The target is a DUF192 domain-containing protein.

Target sequence (residues named without a prefix): MRRSWQDGERVLRTPNGPVPLRVAASYRARTRGLLGSDGITGALLLTPASSIHTVRMRFAIDVAYLDRRLRVLAVRTMPPGRVGRPRLRARHVLEAEAGAMAGWGVVRGAVLAVD

Starting antibody Fv (heavy chain H:, light chain L:, each numbered sequentially): VH: EVQLVESGGGLVQPGGSLRLSCAASGFTLSNTLMNWVRQAPGKGLEWVGEIESNEYSYTTHYAESVKGRFTISRDDSKNSLYLQMNSLKTEDTAVYYCARLLPPPGSQPLENLYESPWGQGTTVTVSS VL: DIVMTQTPLSLSVTPGQPASISCKSSQSLGGKNGVTFLNWVLQKPGQSPQRLIYEVSNRSSGVPDRFSGSGSGTDFTLKISRVEAEDVGVYYCMQSEKTSTFGQGTKLEIK

The predicted pose of the binder on its target:
């Protein structure tokens, strides 16, 4: 049986240690994203997702595009009011405070895990 | 221009069936949650049901008043939404609207993010 | 199911006067995770419904700034700072946090 994603709190395993994770898997949770927030502690995983926008966000974020196996395809810092292009291989998008992903070792080629 | 157009309304006897269609233009249905809403003559808006996007296996939810009698479906290749209405009752007499009540998640074109289109409605009359 | 209750159900307002419509939900909407999917919809006479306010307080494109929305939890308000003749119609609050449900509507008329 393949695991299906559900909204909730989890732990993200990064090269440099565990990080608190919130999963947004439902239509409504993915639509909400980080809108209305002034920041984020830990990370937010949007799944399924192949793109992201920061329209109406209040703060800049780091964005990682992940493939089916949670391998990092790309990492970008995005200010508010931007639209990222879809990436064909992306199955998930990870969001964090701007600058945080480098400190976690979340860079292209890294393989992440979710507990 | 973002637009929804309903069709298929008409006069039908109690116990009968009718199928409504909703054609979308100016945006792609495939990653959106879509709704049917109705309004009986002289009454307020009543949510009928929703259908989720393909990513959620087109899961549907219905108002209790129509559950078991109405079925929502979609054909994303035709950018269209459908409402199959069976075992119709006189209280089902209404104008039926299709509507997008929530913005899509993800990569929709920017001009579509804040649109909340409603169709013009199609009238269903259930009468002997 | 989340029940949405509007008060008043009918308003008769002199042009230029303010108007206020209350909407209460049977359970708290939204929370600590950002925006709340609470909308206001206007249906003008003989027309299809159109969204006026989304996510509690955001005006849809083309909506004049005399319209404002506010609230949180179970209590939400639509205000019109200065009613004009074109504002006649029925105002519905609706939630989309769990399926979607509408309030009963508030009919606004000009005196």

None of these binders has been made or assayed, so all structures and binding effects are predictions.

The first trial makes H:Gly106→Glu in CDR-H3, where the glycine only grazes Ser51 and His53. The mutation is predicted to be neutral, so the starting design remains the template, the best design so far. The glutamate packs against His53 and shares a backbone hydrogen bond with it, but lies near Glu95. Repulsion between the two acids may cancel the gain, although contacts also shift around Tyr27 and Arg30.

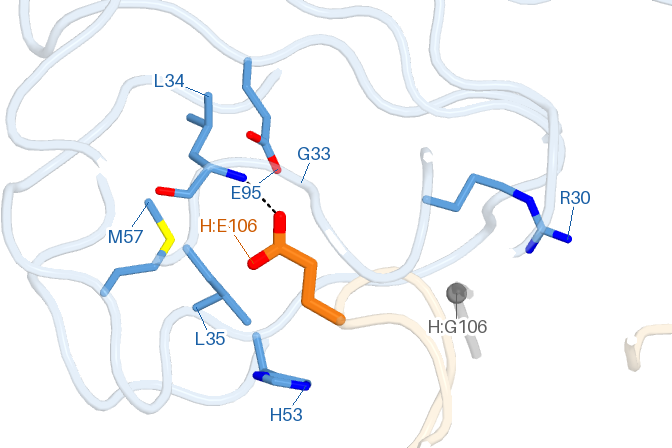
H:Gly106→Glu near His53 and Glu95, with the old binder laid onto the new pose, the old residue gray, the new one orange and target residues blue. Each close-up shows one of several predicted models, with close polar atoms joined by dashes; the text counts only contacts that most of the models share.

Next comes H:Asn31→Tyr in CDR-H1, at a residue that just brushes Tyr27. Predicted binding is stronger, and the variant becomes the template. The tyrosine makes equally little contact, and the only addition is elsewhere, between H:Leu110 and His53. The contacts offer no clear explanation.

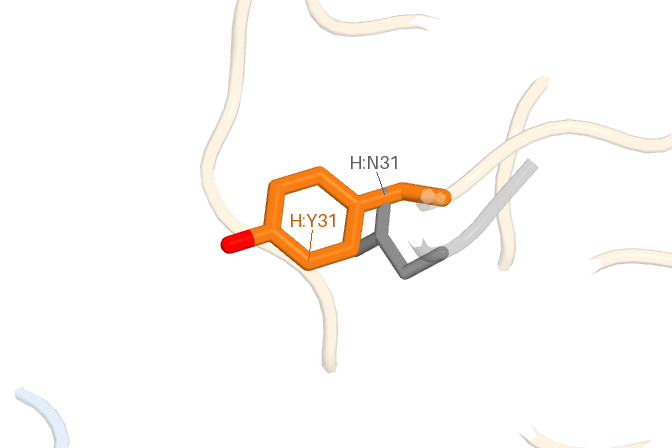
H:Asn31→Tyr, with no target residue close enough to draw.

In CDR-L1, L:Val35→Met replaces a residue that packs against Arg32 and Leu35 and hydrogen-bonds to both through its backbone. The variant scores level with the template and is set aside. Methionine keeps the packing but loses the bond to Leu35, suggesting that extra length offers little here.

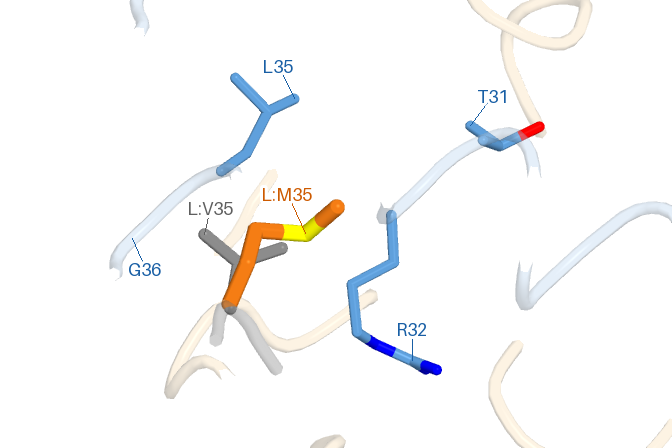
L:Val35→Met beside Thr31, Arg32, Leu35 and Gly36.

H:Ser107→Asp alters a CDR-H3 serine that hydrogen-bonds to Arg30, rests on Ala49 and bonds to Ser51 through its backbone. The predicted effect is negligible, and serine stays. Aspartate turns the Arg30 bond into a salt bridge and preserves the rest. The cost of stripping water from a charge may offset the added attraction.

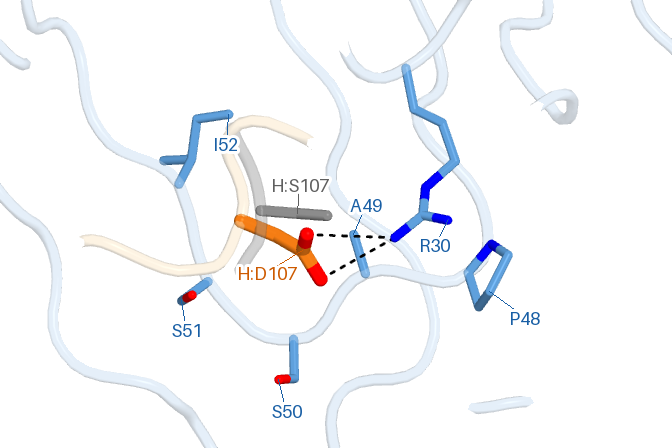
H:Ser107→Asp with Arg30, Ala49 and Ser51.

The fifth trial pairs H:Leu102→Asp in CDR-H3 with L:Phe37→Ser in CDR-L1. The leucine lies against Tyr27 and Arg28, and the phenylalanine against Arg28, Thr31 and Arg32. Predicted binding is far weaker, and both mutations are dropped. The variant cannot be placed reliably on the target. Small polar residues probably fail to cover this helix as the large hydrophobic ones do, but the blame cannot be divided between them.

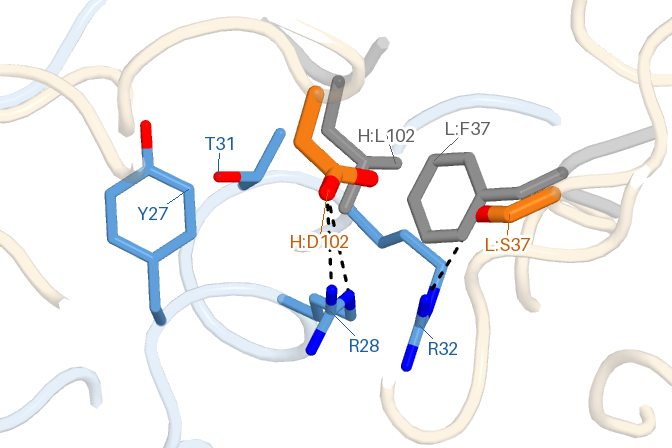
H:Leu102→Asp and L:Phe37→Ser with Tyr27, Arg28, Thr31 and Arg32.

Another pair follows, L:Asn33→Ile in CDR-L1 and L:Ser100→Arg in CDR-L3. In the template the asparagine has no stable target contact, and the serine only skims Arg28. This variant scores far below the template and is discarded. No dependable binding geometry emerges, so the cause is uncertain. An arginine near Arg28 could be repelled, or the isoleucine could disturb its loop.

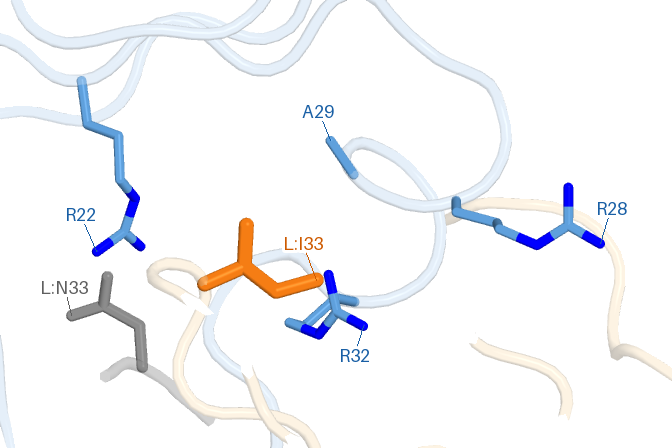
L:Asn33→Ile near Arg22, Arg28 and Arg32, with the variant laid onto the earlier design's pose.

H:Gly106→Arg returns to the CDR-H3 glycine, which in the current template shares a backbone hydrogen bond with His53. The mutation is predicted to be beneficial and joins the template. The arginine pairs its backbone with those of Arg30 and His53, packs against Leu35, Ile52 and His53, and forms a salt bridge with Glu95. Glutamate also reaches His53 without benefit, so the likely advantage is a long side chain whose charge complements Glu95.

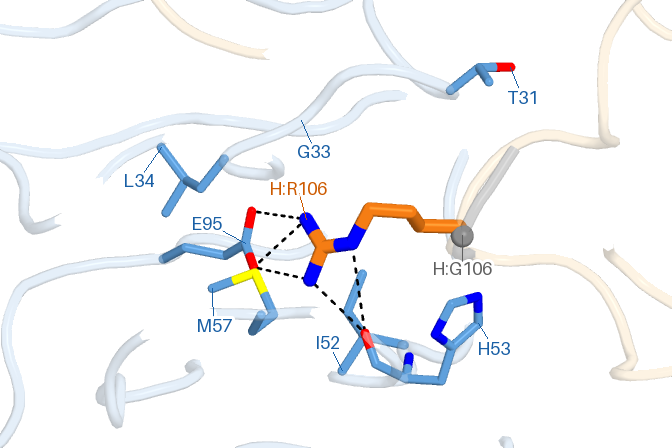
H:Gly106→Arg among Thr31, Ile52, His53 and Glu95.

L:Asn33→Ser shortens a CDR-L1 residue now in glancing contact with Arg22, Arg32 and Ser37. Predicted binding is essentially unchanged, and the template keeps asparagine. Serine makes the same faint contacts, so either small polar residue seems to serve.

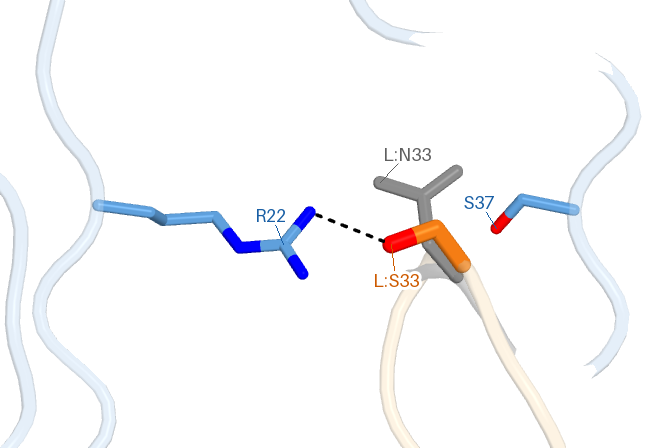
L:Asn33→Ser beside Arg22 and Ser37.

The ninth trial combines H:Pro109→Leu in CDR-H3 with L:Leu38→Phe in CDR-L1. Neither original residue touches the target consistently. The pair is superior by the score, and both mutations are carried forward. The new leucine settles against Ser51, Val83 and Pro86, while H:Leu110 leaves His53 and Val55 and H:Arg106 loses a hydrogen bond to His53. The phenylalanine has no lasting target contact. The new hydrophobic packing is a plausible cause, but an indirect contribution from L:Phe38 cannot be excluded.

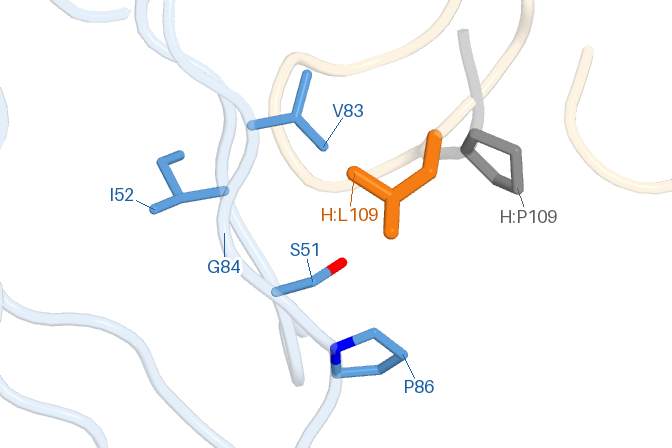
H:Pro109→Leu with Ser51, Val83 and Pro86.

H:Tyr31→Asn then restores the original CDR-H1 residue, removing a tyrosine that scarcely reaches Tyr27. The predicted effect is negative, so tyrosine stays. Asparagine makes the same marginal contact. Both directions of this swap therefore favor tyrosine, perhaps through loop shape, since the contacts do not account for it.

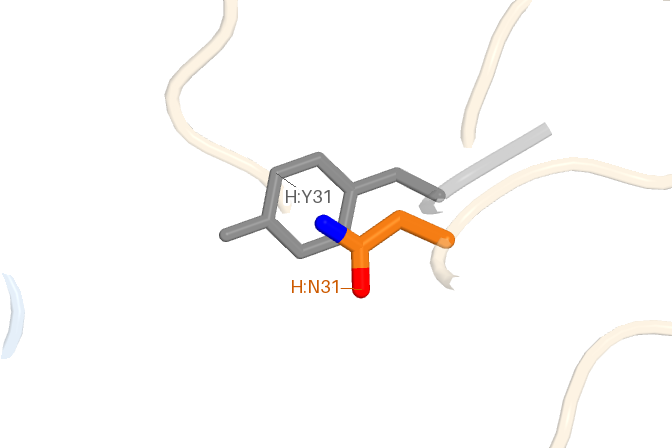
H:Tyr31→Asn, with no target residue within drawing range.

H:Leu110→Arg and H:Asn112→Leu together change two CDR-H3 residues that lack steady target contacts in the template. The variant is inferior by the score and is not kept. The arginine finds no stable partner, and the leucine only grazes Val83. Despite some new contacts elsewhere, H:Glu55 loses its salt bridge to Arg30, and hydrogen bonds from H:Leu33 to Tyr27 and from H:Tyr56 to Ala25 disappear. The pair may shift how the heavy chain sits.

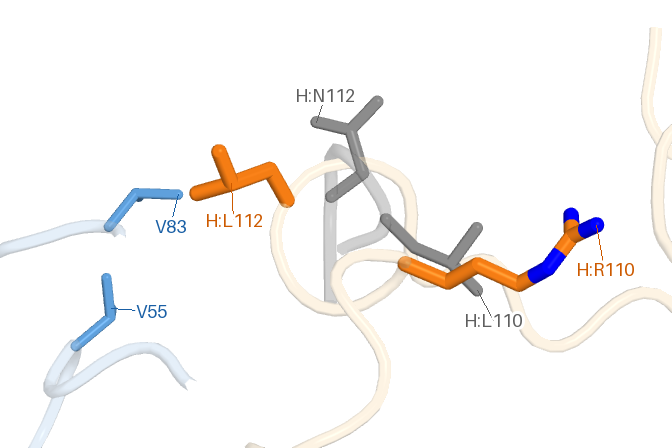
H:Leu110→Arg and H:Asn112→Leu with Val55 and Val83.

The twelfth trial makes H:Glu52→Asp in CDR-H2 and L:Gly31→Lys in CDR-L1. The glutamate lightly touches Tyr27, and the glycine has no regular target partner. Together they are predicted to be neutral, and neither is adopted. Aspartate packs against Tyr27, lysine packs against Arg32, and the L:Asn33 backbone bonds to Ser37. These additions may simply be worth little, especially one that brings two positive residues together.

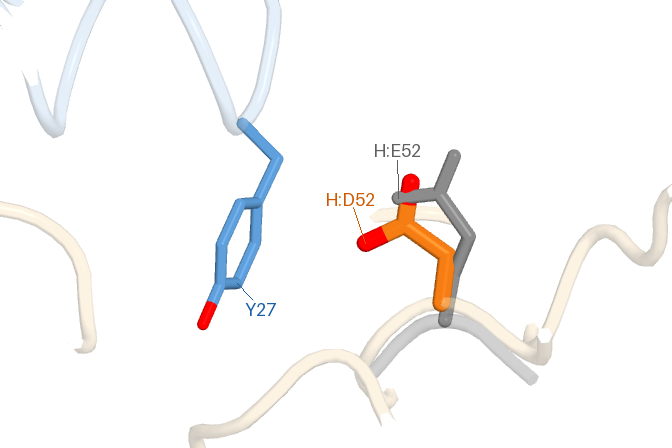
H:Glu52→Asp beside Tyr27.

H:Tyr114→Gln replaces a CDR-H3 ring that lies against Val55 and Arg56. Predicted binding is weaker, and the template is unchanged. Glutamine still meets Arg56 but not Val55. A flexible polar side chain may suit this partly hydrophobic spot poorly, though one substitution cannot separate that cost from the loss of the ring.

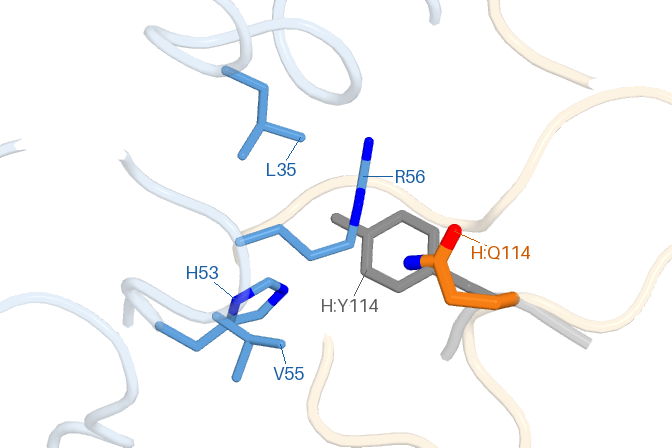
H:Tyr114→Gln with Leu35, His53, Val55 and Arg56.

H:Tyr56→Asp in CDR-H2 is then tried with H:Tyr114→Gly. H:Tyr56 packs against Ser26 and Tyr27 and hydrogen-bonds to Arg30 and the backbones of Ala25 and Tyr27, while H:Tyr114 covers Val55 and Arg56. The variant scores about even with the template and does not replace it. Aspartate trades the tyrosine's contacts for a salt bridge with Arg30, and glycine makes no steady contact. CDR-H3 contacts also rearrange, with H:Leu113 now meeting Arg56. The salt bridge or the rearrangement may compensate, but in this combination neither ring appears essential.

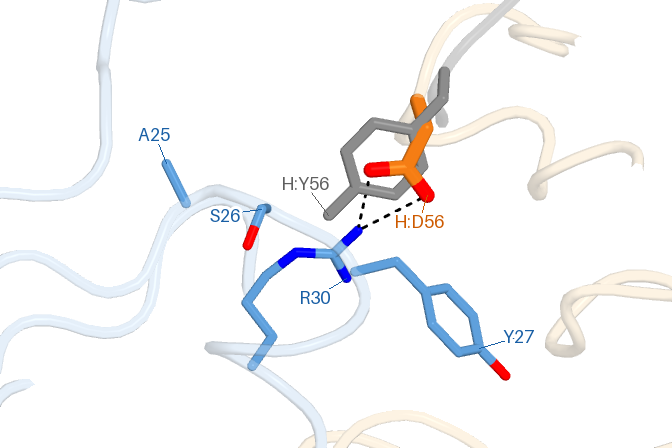
H:Tyr56→Asp with Ala25, Ser26, Tyr27 and Arg30.

The best design overall is the template from the ninth trial, carrying H:Asn31→Tyr, H:Gly106→Arg, H:Pro109→Leu and L:Leu38→Phe. Its predicted binding is far stronger than that of the starting design, and its interface is modelled with confidence.

Its sequence is: VH: EVQLVESGGGLVQPGGSLRLSCAASGFTLSYTLMNWVRQAPGKGLEWVGEIESNEYSYTTHYAESVKGRFTISRDDSKNSLYLQMNSLKTEDTAVYYCARLLPPPRSQLLENLYESPWGQGTTVTVSS VL: DIVMTQTPLSLSVTPGQPASISCKSSQSLGGKNGVTFFNWVLQKPGQSPQRLIYEVSNRSSGVPDRFSGSGSGTDFTLKISRVEAEDVGVYYCMQSEKTSTFGQGTKLEIK

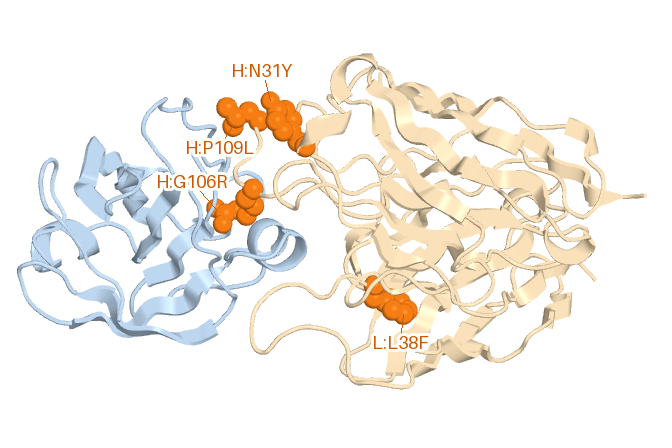
The whole final complex, with the target pale blue, the binder pale orange and the side chains that differ from the start as orange spheres.

Against this target, the predictions favor covering the helix from Tyr27 to Arg32 with hydrophobic side chains, notably H:Leu102 and L:Phe37, whose importance is shown only as a pair. In the best model, acids meet the target's arginines: H:Glu50 pairs with Arg28, H:Glu55 with Arg30, L:Glu97 with Arg32 and L:Glu55 with Arg56.

In CDR-H3, the predictions favor a long positive side chain at H:106 to reach Glu95, and a hydrophobic one at H:109 against Val83 and Pro86, the latter tried only alongside L:Phe38. They also prefer tyrosine to asparagine at H:31, and to glutamine at H:114. They argue against small polar residues at both H:102 and L:37, against L:Ile33 with L:Arg100, and against H:Arg110 with H:Leu112. An added salt bridge or contact does not by itself guarantee stronger predicted binding.